# Reshaping a minibinder against an antibiotic biosynthesis monooxygenase

The target was an antibiotic biosynthesis monooxygenase, represented by this sequence: MIARMWRGPVRKAQKQAYIEYLKETGLSDYAHTSGNRGVWLLCQDKGAEVEFTTLTLWDSIESIKAFAGEDYERARYYPRDREFLTRFDPKVEHFEVVEVAPR

The starting design was a 94-residue minibinder: GLFPGTAEEMFKKYDNKGSIEYVKDEFSLGDFEPYKDQIKSDKKAKSLYARLRFAYYSFQFEYEMGASEEELAKLAKHVIKIQLALYEALEALQ

Predicted structure:
């Protein structure tokens, strides 16, 4: 199982608008994609900005490639992300999920 | 539909520039509106549509940002591949 982590900051005043936008777009697409095992939207107050993190879990790198294309380490953006994001990182991080403790 | 013959044959026939022009000028998510109920009710079709929408909007973003022909062609071919898979899944429901 692979974790994929993306980060992007928005101005603090746009926090709620960006949450609503992500729910309609990226989060919806992740949640409906076969091979996705979970989607977490996290945020951290950085003062003038709020930094969002999407943490997604996937069955495999092949599941991620089926979603993001062969160049799967490249960050993917929707056109309207330009209305919100103050920075566009070119790549995202991937992690092997070694353990998920059951509750 | 837009793809006579097999998906594999159509994918192999488009060069980089042709794939980009197709996704930019001919492709439309709206073409799947008649299948919206099947897409909502079928797990495979729902997944393929989610992938298609994400891939298409990723292409649009990169196109607007001036990505290279090579980068755009990779995304365009990815969009076409998913589009064909979605049509095949919808045909199987008929």
């Amino acid at each position: 199982m692979i974790a994929r982590m993306w980060r992007g900051p928005v101005r603090k005043a746009q926090k709620q608008a960006y949450i609503e936008y992500l729910k309609e777009t990226g989060l919806s697409d992740y949640a409906h994609t076969s091979g996705n095992r979970g989607v977490w939207l996290l945020c951290q107050d950085k003062g003038a900005e709020v930094e969002f993190t999407t943490l997604t879990l996937w069955d495999s790198i092949e599941s991620i490639k089926a979603f993001a294309g062969e160049d799967y380490e490249r960050a993917r953006y929707y056109p309207r992300d330009r209305e919100f994001l103050t920075r566009f990182d070119p790549k995202v991080e991937h992690f092997e999920v070694v353990e998920v403790a059951p509750r | 539909g837009l793809f006579p013959g097999t998906a594999e044959e159509m994918f192999k026939k488009y060069d980089n520039k042709g794939s980009i022009e197709y996704v930019k000028d001919e492709f439309s998510l709206g073409d799947f509106e008649p299948y919206k109920d099947q897409i909502k009710s079928d797990k495979k079709a729902k997944s393929l549509y989610a992938r298609l929408r994400f891939a298409y909007y990723s292409f649009q973003f990169e196109y607007e940002m001036g990505a290279s022909e090579e980068e755009l062609a990779k995304l365009a071919k990815h969009v076409i591949k998913i589009q064909l898979a979605l049509y095949e899944a919808l045909e199987a429901l008929q």

The site included target helix residues E24, T25, D29 and H32, the adjoining loop at T33 and S34, the segment from A66 to G69, and a patch around R74, R76, Y78, P79, R82 and F88. The binder laid helix 5 across this surface, with further contacts from helix 6. All structures and binding outcomes here were computed, and none was measured.

Each trial introduced mutations into the template, meaning the best binder so far, and was judged against it.

## Helix 5 and the patch around target Y78

Trial 1 made Y57->K and Q60->Y. This form of the binder was predicted to grip the target far less tightly. Binder Y57 had rested against target Y78 and P79, whereas lysine reached only Y78. Position 60 still touched target P79, but binder R53 lost its hydrogen bond to the target's E24 backbone. An aromatic ring may have suited the tyrosine and proline surface better than a flexible, charged chain.

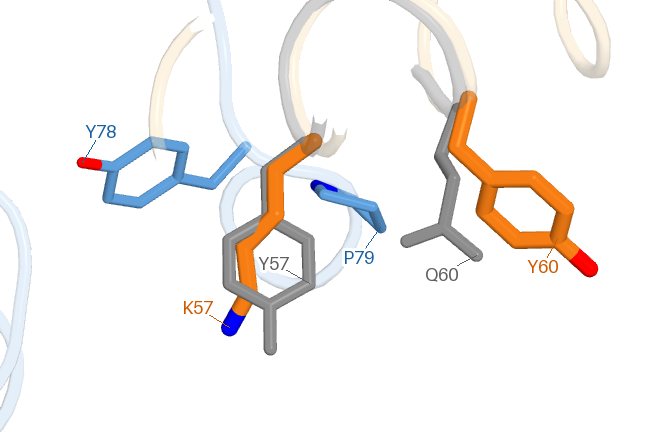
Y57->K and Q60->Y beside target Y78 and P79, with old side chains in gray, new ones in orange and target residues in blue. These views use one predicted model apiece and draw its polar contacts as dashes; some don't hold up in repeat predictions, and the text doesn't count them.

Trial 2 introduced Y57->T and E62->Q. So edited, the binder was expected to bind much less strongly. The complex could not be modelled reliably, leaving the new contacts unknown. Threonine was probably too short to replace the ring against target Y78 and P79, and glutamine lacked the charge for the salt bridge to target R74.

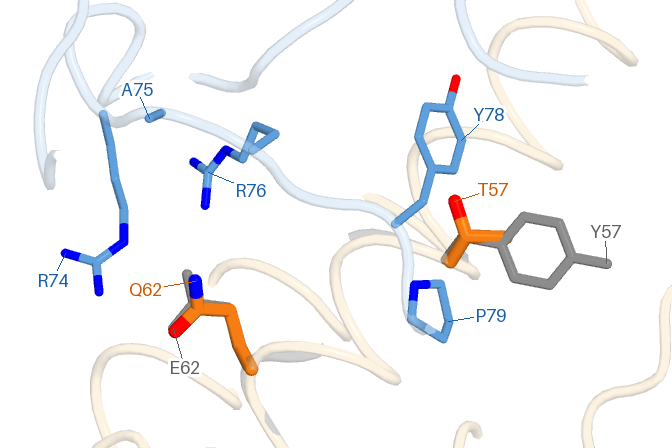
Y57->T and E62->Q with target R74, R76, Y78 and P79.

Trial 3 combined R53->L and F61->V. The computed effect on binding was severely detrimental, and the binder's placement became uncertain. Binder R53 had paired with target D29 and hydrogen-bonded to the target backbone at E24 and T25, which a leucine side chain could not do. Valine also offered less surface than binder F61 had presented to target Y77, Y78, P79, R82 and F88. Either loss might have been responsible.

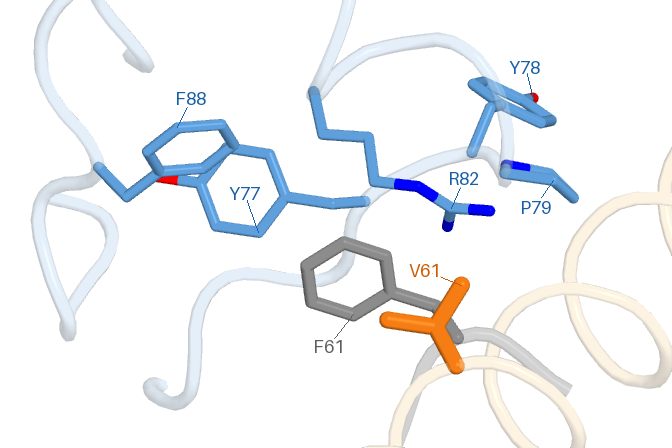
F61->V among target Y77, Y78, P79, R82 and F88.

In trial 4 the binder underwent S47->F and E64->R, and its complex was predicted to form far less readily. No dependable arrangement emerged. The small serine had sat against target T33 and S34, bonding to the latter's backbone, so a ring may have crowded that loop. Arginine at binder position 64 may have repelled target R82, the glutamate's former partner.

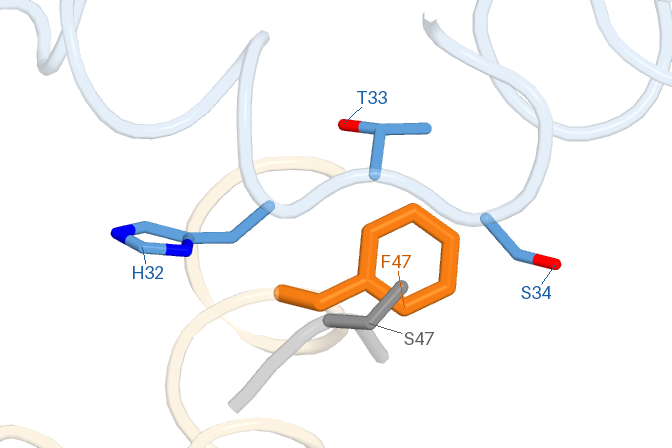
S47->F beside target H32, T33 and S34.

## Contacts along helices 5 and 6

Trial 5 made E62->D and E71->I, a form predicted to grip the target about as tightly, so the template stayed unchanged. The shorter aspartate retained the salt bridge to target R74, while isoleucine on helix 6 simply leaned against the same arginine. Binder H78 gained a hydrogen bond to the target's G69 backbone. The salt bridge from binder E71 seemed dispensable in this combination.

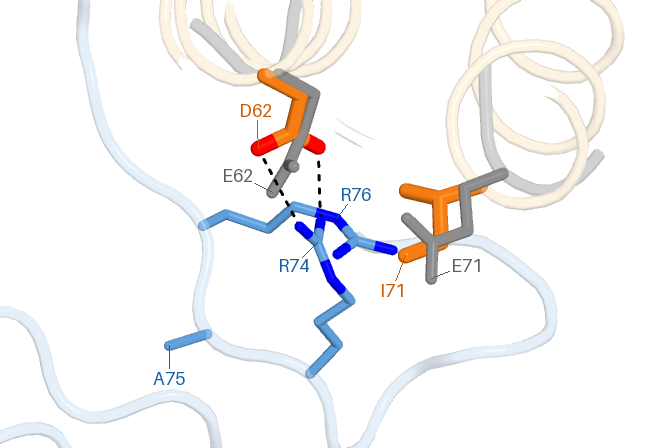
E62->D and E71->I with target R74, A75 and R76.

With H78->Y and I82->M in trial 6, the binder was expected to bind much less strongly. The histidine had touched target G69 and hydrogen-bonded to the target backbone at F67; tyrosine bonded at A66 instead. Binder position 82 lost its marginal contact with target A66. Binder E71 also came near the like-charged target D71, and binder R53 lost its bond to target T25, suggesting that the mutations had disturbed the wider fit.

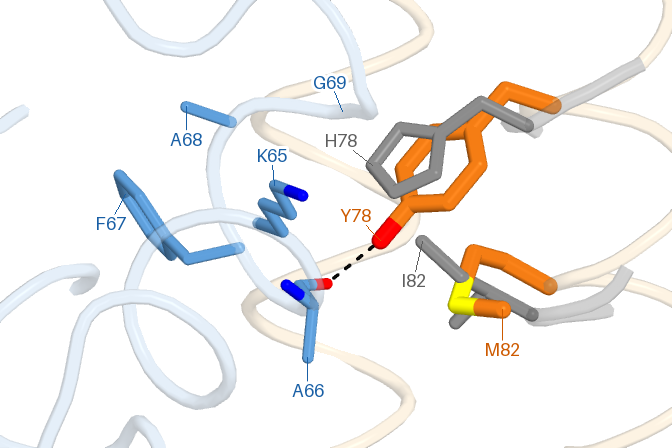
H78->Y and I82->M alongside target K65 through G69.

Trial 7 paired A50->V with E71->K, and the predicted effect was strongly detrimental. The binder could not be placed with confidence. Alanine had nestled against target D29 and H32, where branched valine may have fitted poorly, while lysine reversed a charge that had complemented target R74.

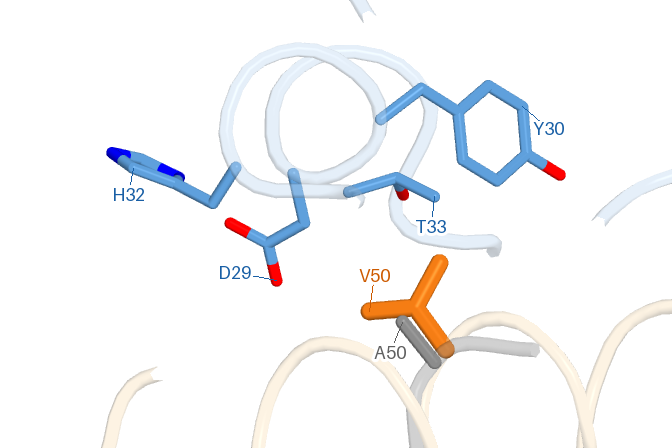
A50->V beside target D29, Y30, H32 and T33.

After K43->E and E62->D in trial 8, the complex was predicted to form more readily, and both mutations entered the template. Binder D62 formed salt bridges with target R76 as well as R74, while binder position 43 made no lasting contact before or after. Binder F54 gained contact with target A68, although binder R51 lost its bond to the target's A66 backbone. Better charge pairing was a plausible explanation, but neither mutation had been tested alone.

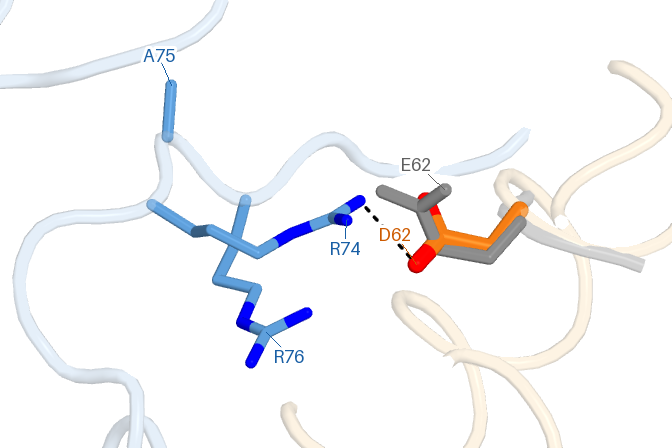
E62->D with target R74, R76 and the intervening A75.

## The target's A66 to G69 backbone and its surroundings

Trial 9 made R51->Q and F61->Y. This form was predicted to grip less tightly. Glutamine kept contact with target T33 but no longer reached A66 or F67, and binder F54 lost touch with target D29 and A68. Tyrosine preserved the old ring's contacts and added target R82, so the loss of arginine's reach seemed the likelier cause.

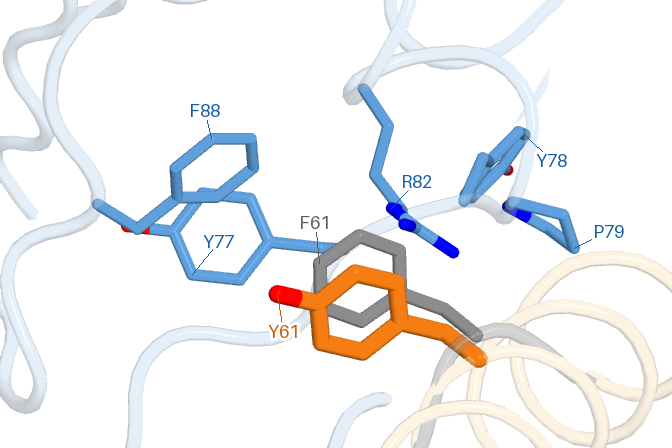
F61->Y among target Y77, Y78, P79, R82 and F88.

Trial 10 introduced F54->Y and H78->R. The edited binder was expected to bind more strongly and became the template. Binder Y54 remained against target F67, A68, R76 and Y78, though it left D29. Binder R78 kept histidine's contacts and added a hydrogen bond to the target's A66 backbone, as did binder R51, while binder S47 gained one to target S34. Arginine's long chain and hydrogen-bond donors plausibly suited the backbone carbonyls, although the gain belonged to the pair.

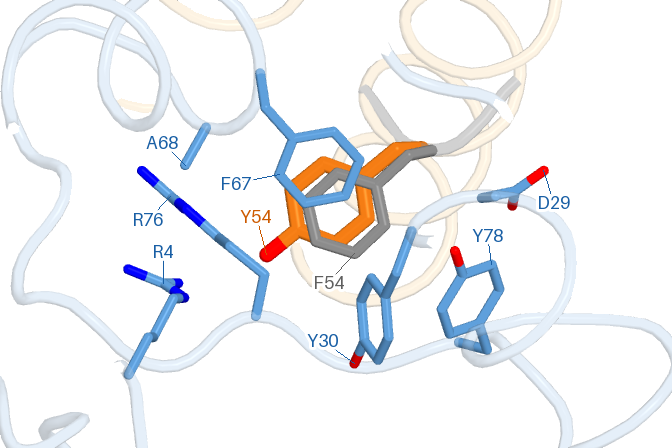
F54->Y with target residues including D29, F67, A68, R76 and Y78.

Trial 11 combined D62->E and R78->N, with a detrimental effect on predicted binding. Glutamate paired with target R74 and R76, where aspartate in this template had reached only R76. Asparagine, however, lost the hold on target A66, F67 and G69. An extra salt bridge apparently could not offset the missing backbone contacts.

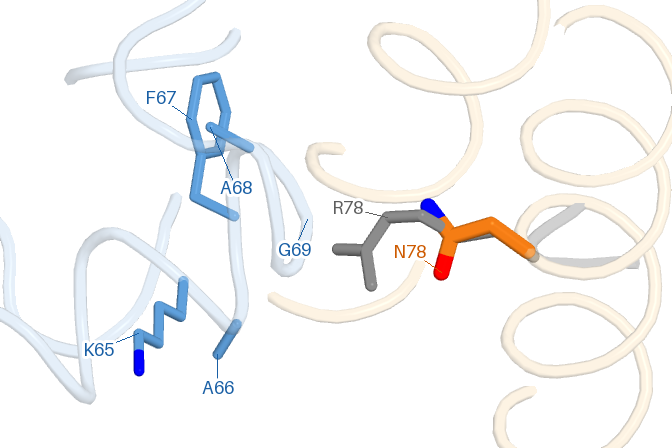
R78->N alongside target K65 through G69.

## The target helix around D29 and neighboring contacts

In trial 12 the binder underwent R51->F and R53->N, and the complex was predicted to form far less readily. Phenylalanine still covered target T33, A66 and F67 but lacked the hydrogen bond to A66. Asparagine gave up the salt bridge to target D29 and the bond to E24, only grazing the surface. Binder S47 and A50 also lost contacts, suggesting that this stretch of helix 5 had loosened.

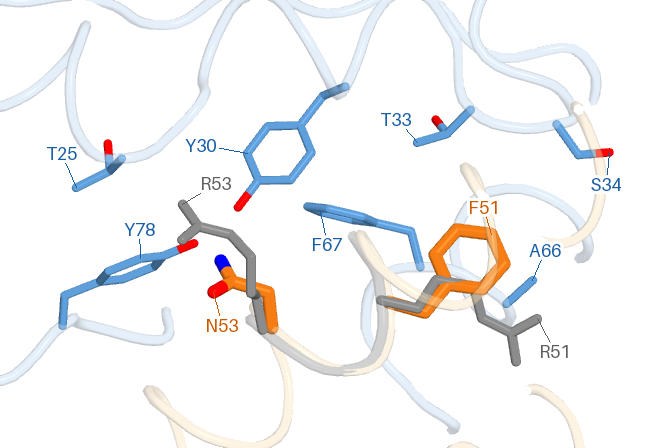
R51->F and R53->N with target residues including T25, T33, A66 and F67.

Trial 13 made R53->S and Q60->F, a form predicted to grip less tightly. Serine fell short of target E24 and D29, and phenylalanine only brushed target P79, where glutamine had rested. Binder Y54 gained a hydrogen bond to target R4, but binder A50 and M65 parted from target H32 and R82, respectively. The missing salt bridge to target D29 probably contributed.

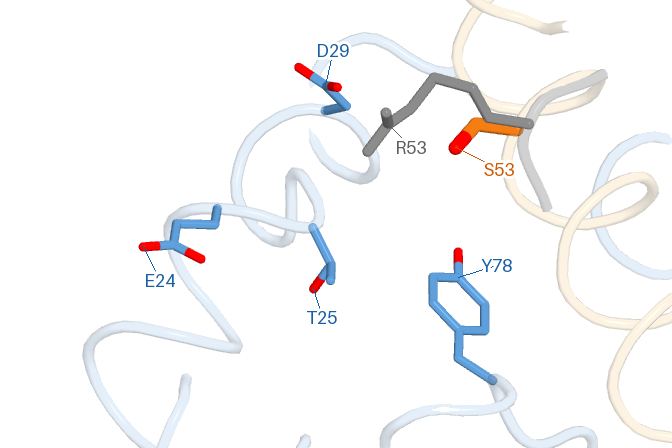
R53->S with target E24, T25, D29 and Y78.

With R51->S and D62->H in trial 14, the binder was expected to bind much less strongly. There was no trustworthy model of the new contacts. Serine presumably could not span target T33, A66 and F67 as arginine had, and histidine removed the negative charge facing target R76.

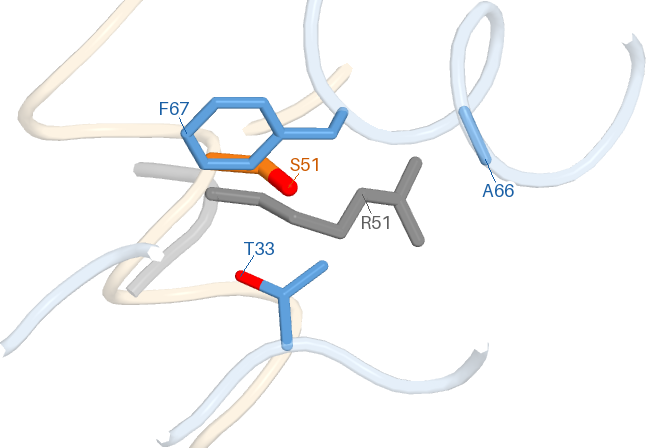
R51->S beside target T33, A66 and F67.

Trial 15 paired A50->F with R78->F, and the computed effect on binding was detrimental. Binder F50 retained alanine's contacts with target D29 and H32. Binder F78 lay against target F67, A68 and G69 but made none of arginine's backbone hydrogen bonds, and binder S47 lost a bond to target S34. Covering the backbone seemed a poor substitute for bonding to it.

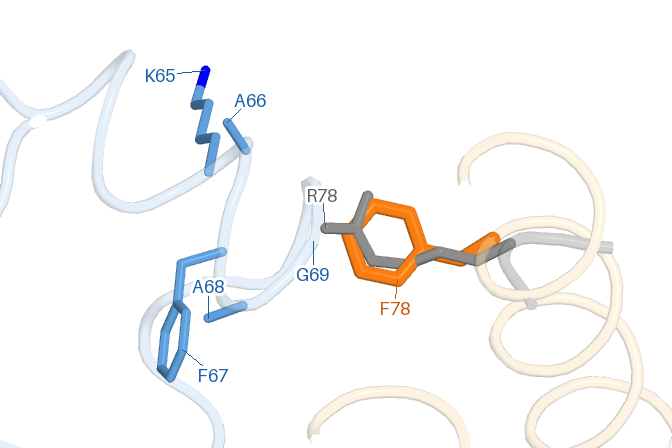
R78->F alongside target K65 through G69.

After R53->H and R78->I in trial 16, the complex was predicted to form far less readily. Histidine hydrogen-bonded to target D29 but lacked the salt bridge and the bond to target E24. Isoleucine made no persistent contact, and binder Q60 left target P79. Weakening the polar attachments of both helices at once may have explained the large drop.

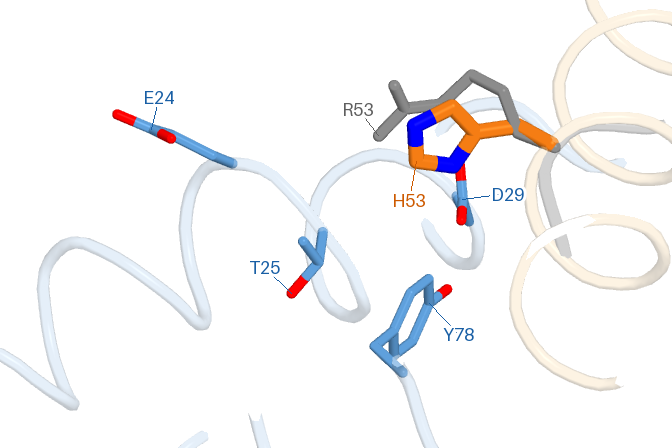
R53->H with target E24, T25, D29 and Y78.

## The periphery and center of the interface

Trial 17 made G30->E and K81->E. This form was predicted to grip more tightly and became the template. Neither position, on binder helices 3 and 6 respectively, contacted the target consistently before or after, and binder F61 and M65 lost contact with target R82. The contacts did not explain the gain; helix stability or long-range electrostatics might have played a part.

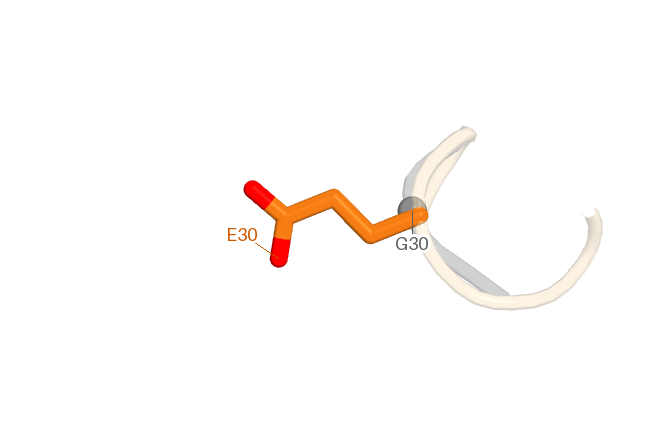
G30->E, with no target residue near enough to be drawn.

Trial 18 introduced Y54->F and R78->N. So edited, the binder was expected to bind less strongly. Phenylalanine kept tyrosine's neighbors and added target Y30, while binder L75 lost contact with target R76. Asparagine again failed to engage target A66, F67 and G69, which, as in trial 11, pointed toward the lost arginine.

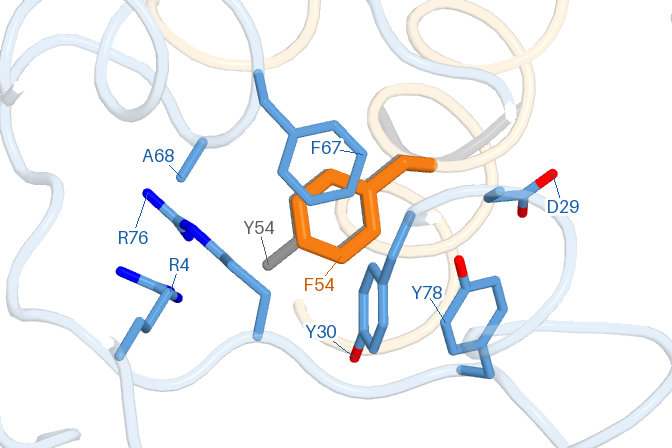
Y54->F with target residues including Y30, F67, A68, R76 and Y78.

Trial 19 combined R51->M and S58->V, and the predicted effect was severely detrimental. Methionine touched target T33 and F67 but lost A66 and its backbone hydrogen bond. Valine met target R76 as serine had, yet binder L75 no longer did. Binder S47 also lost a bond to target S34, while binder F61 regained target R82. Both the missing polar group and the added bulk could have mattered.

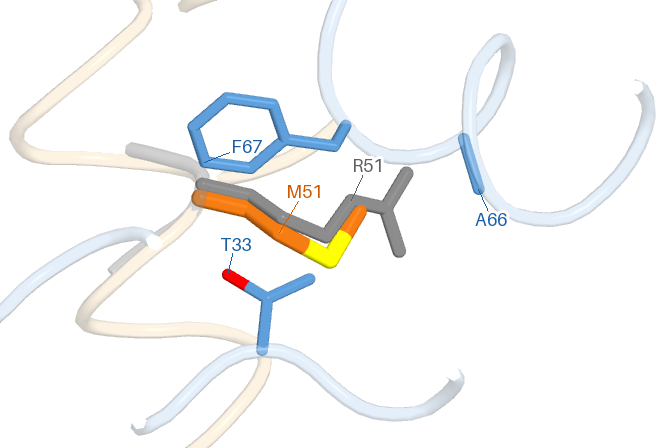
R51->M beside target T33, A66 and F67.

## The whole interface

The best design came from trial 17 and carried G30->E, K43->E, F54->Y, E62->D, H78->R and K81->E. It was predicted to bind far better than the starting design, with a confidently modelled interface.

Its sequence was: GLFPGTAEEMFKKYDNKGSIEYVKDEFSLEDFEPYKDQIKSDEKAKSLYARLRYAYYSFQFDYEMGASEEELAKLAKRVIEIQLALYEALEALQ

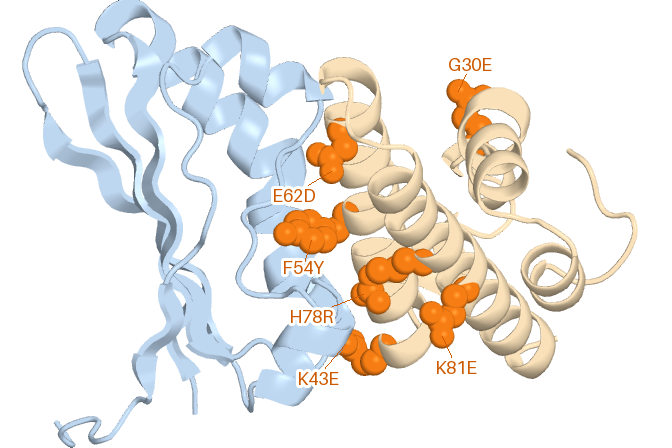
The final complex, with the target in pale blue, the binder in pale orange and side chains that differ from the start as orange spheres.

The predictions favored an aromatic face on binder helix 5, with Y54, Y57 and F61 gathered around target Y78. They also favored long, positively charged hydrogen-bond donors: binder R53 for target D29 and the E24 backbone, and binder R51 and R78 for the target backbone around A66 and F67. Acidic side chains at binder positions 62 and 64 complemented target R76 and R82, while binder position 71, facing target R74, tolerated isoleucine in one pairing. Added glutamates outside the contact surface accompanied gains, for reasons that remained unclear.

Because the mutations came in pairs, these preferences were inferences. On that evidence, the predictions favored keeping binder positions 47, 50 and 58 small, and disfavored replacing the arginines, trimming away the aromatic rings, or placing positive charge opposite the target's arginines.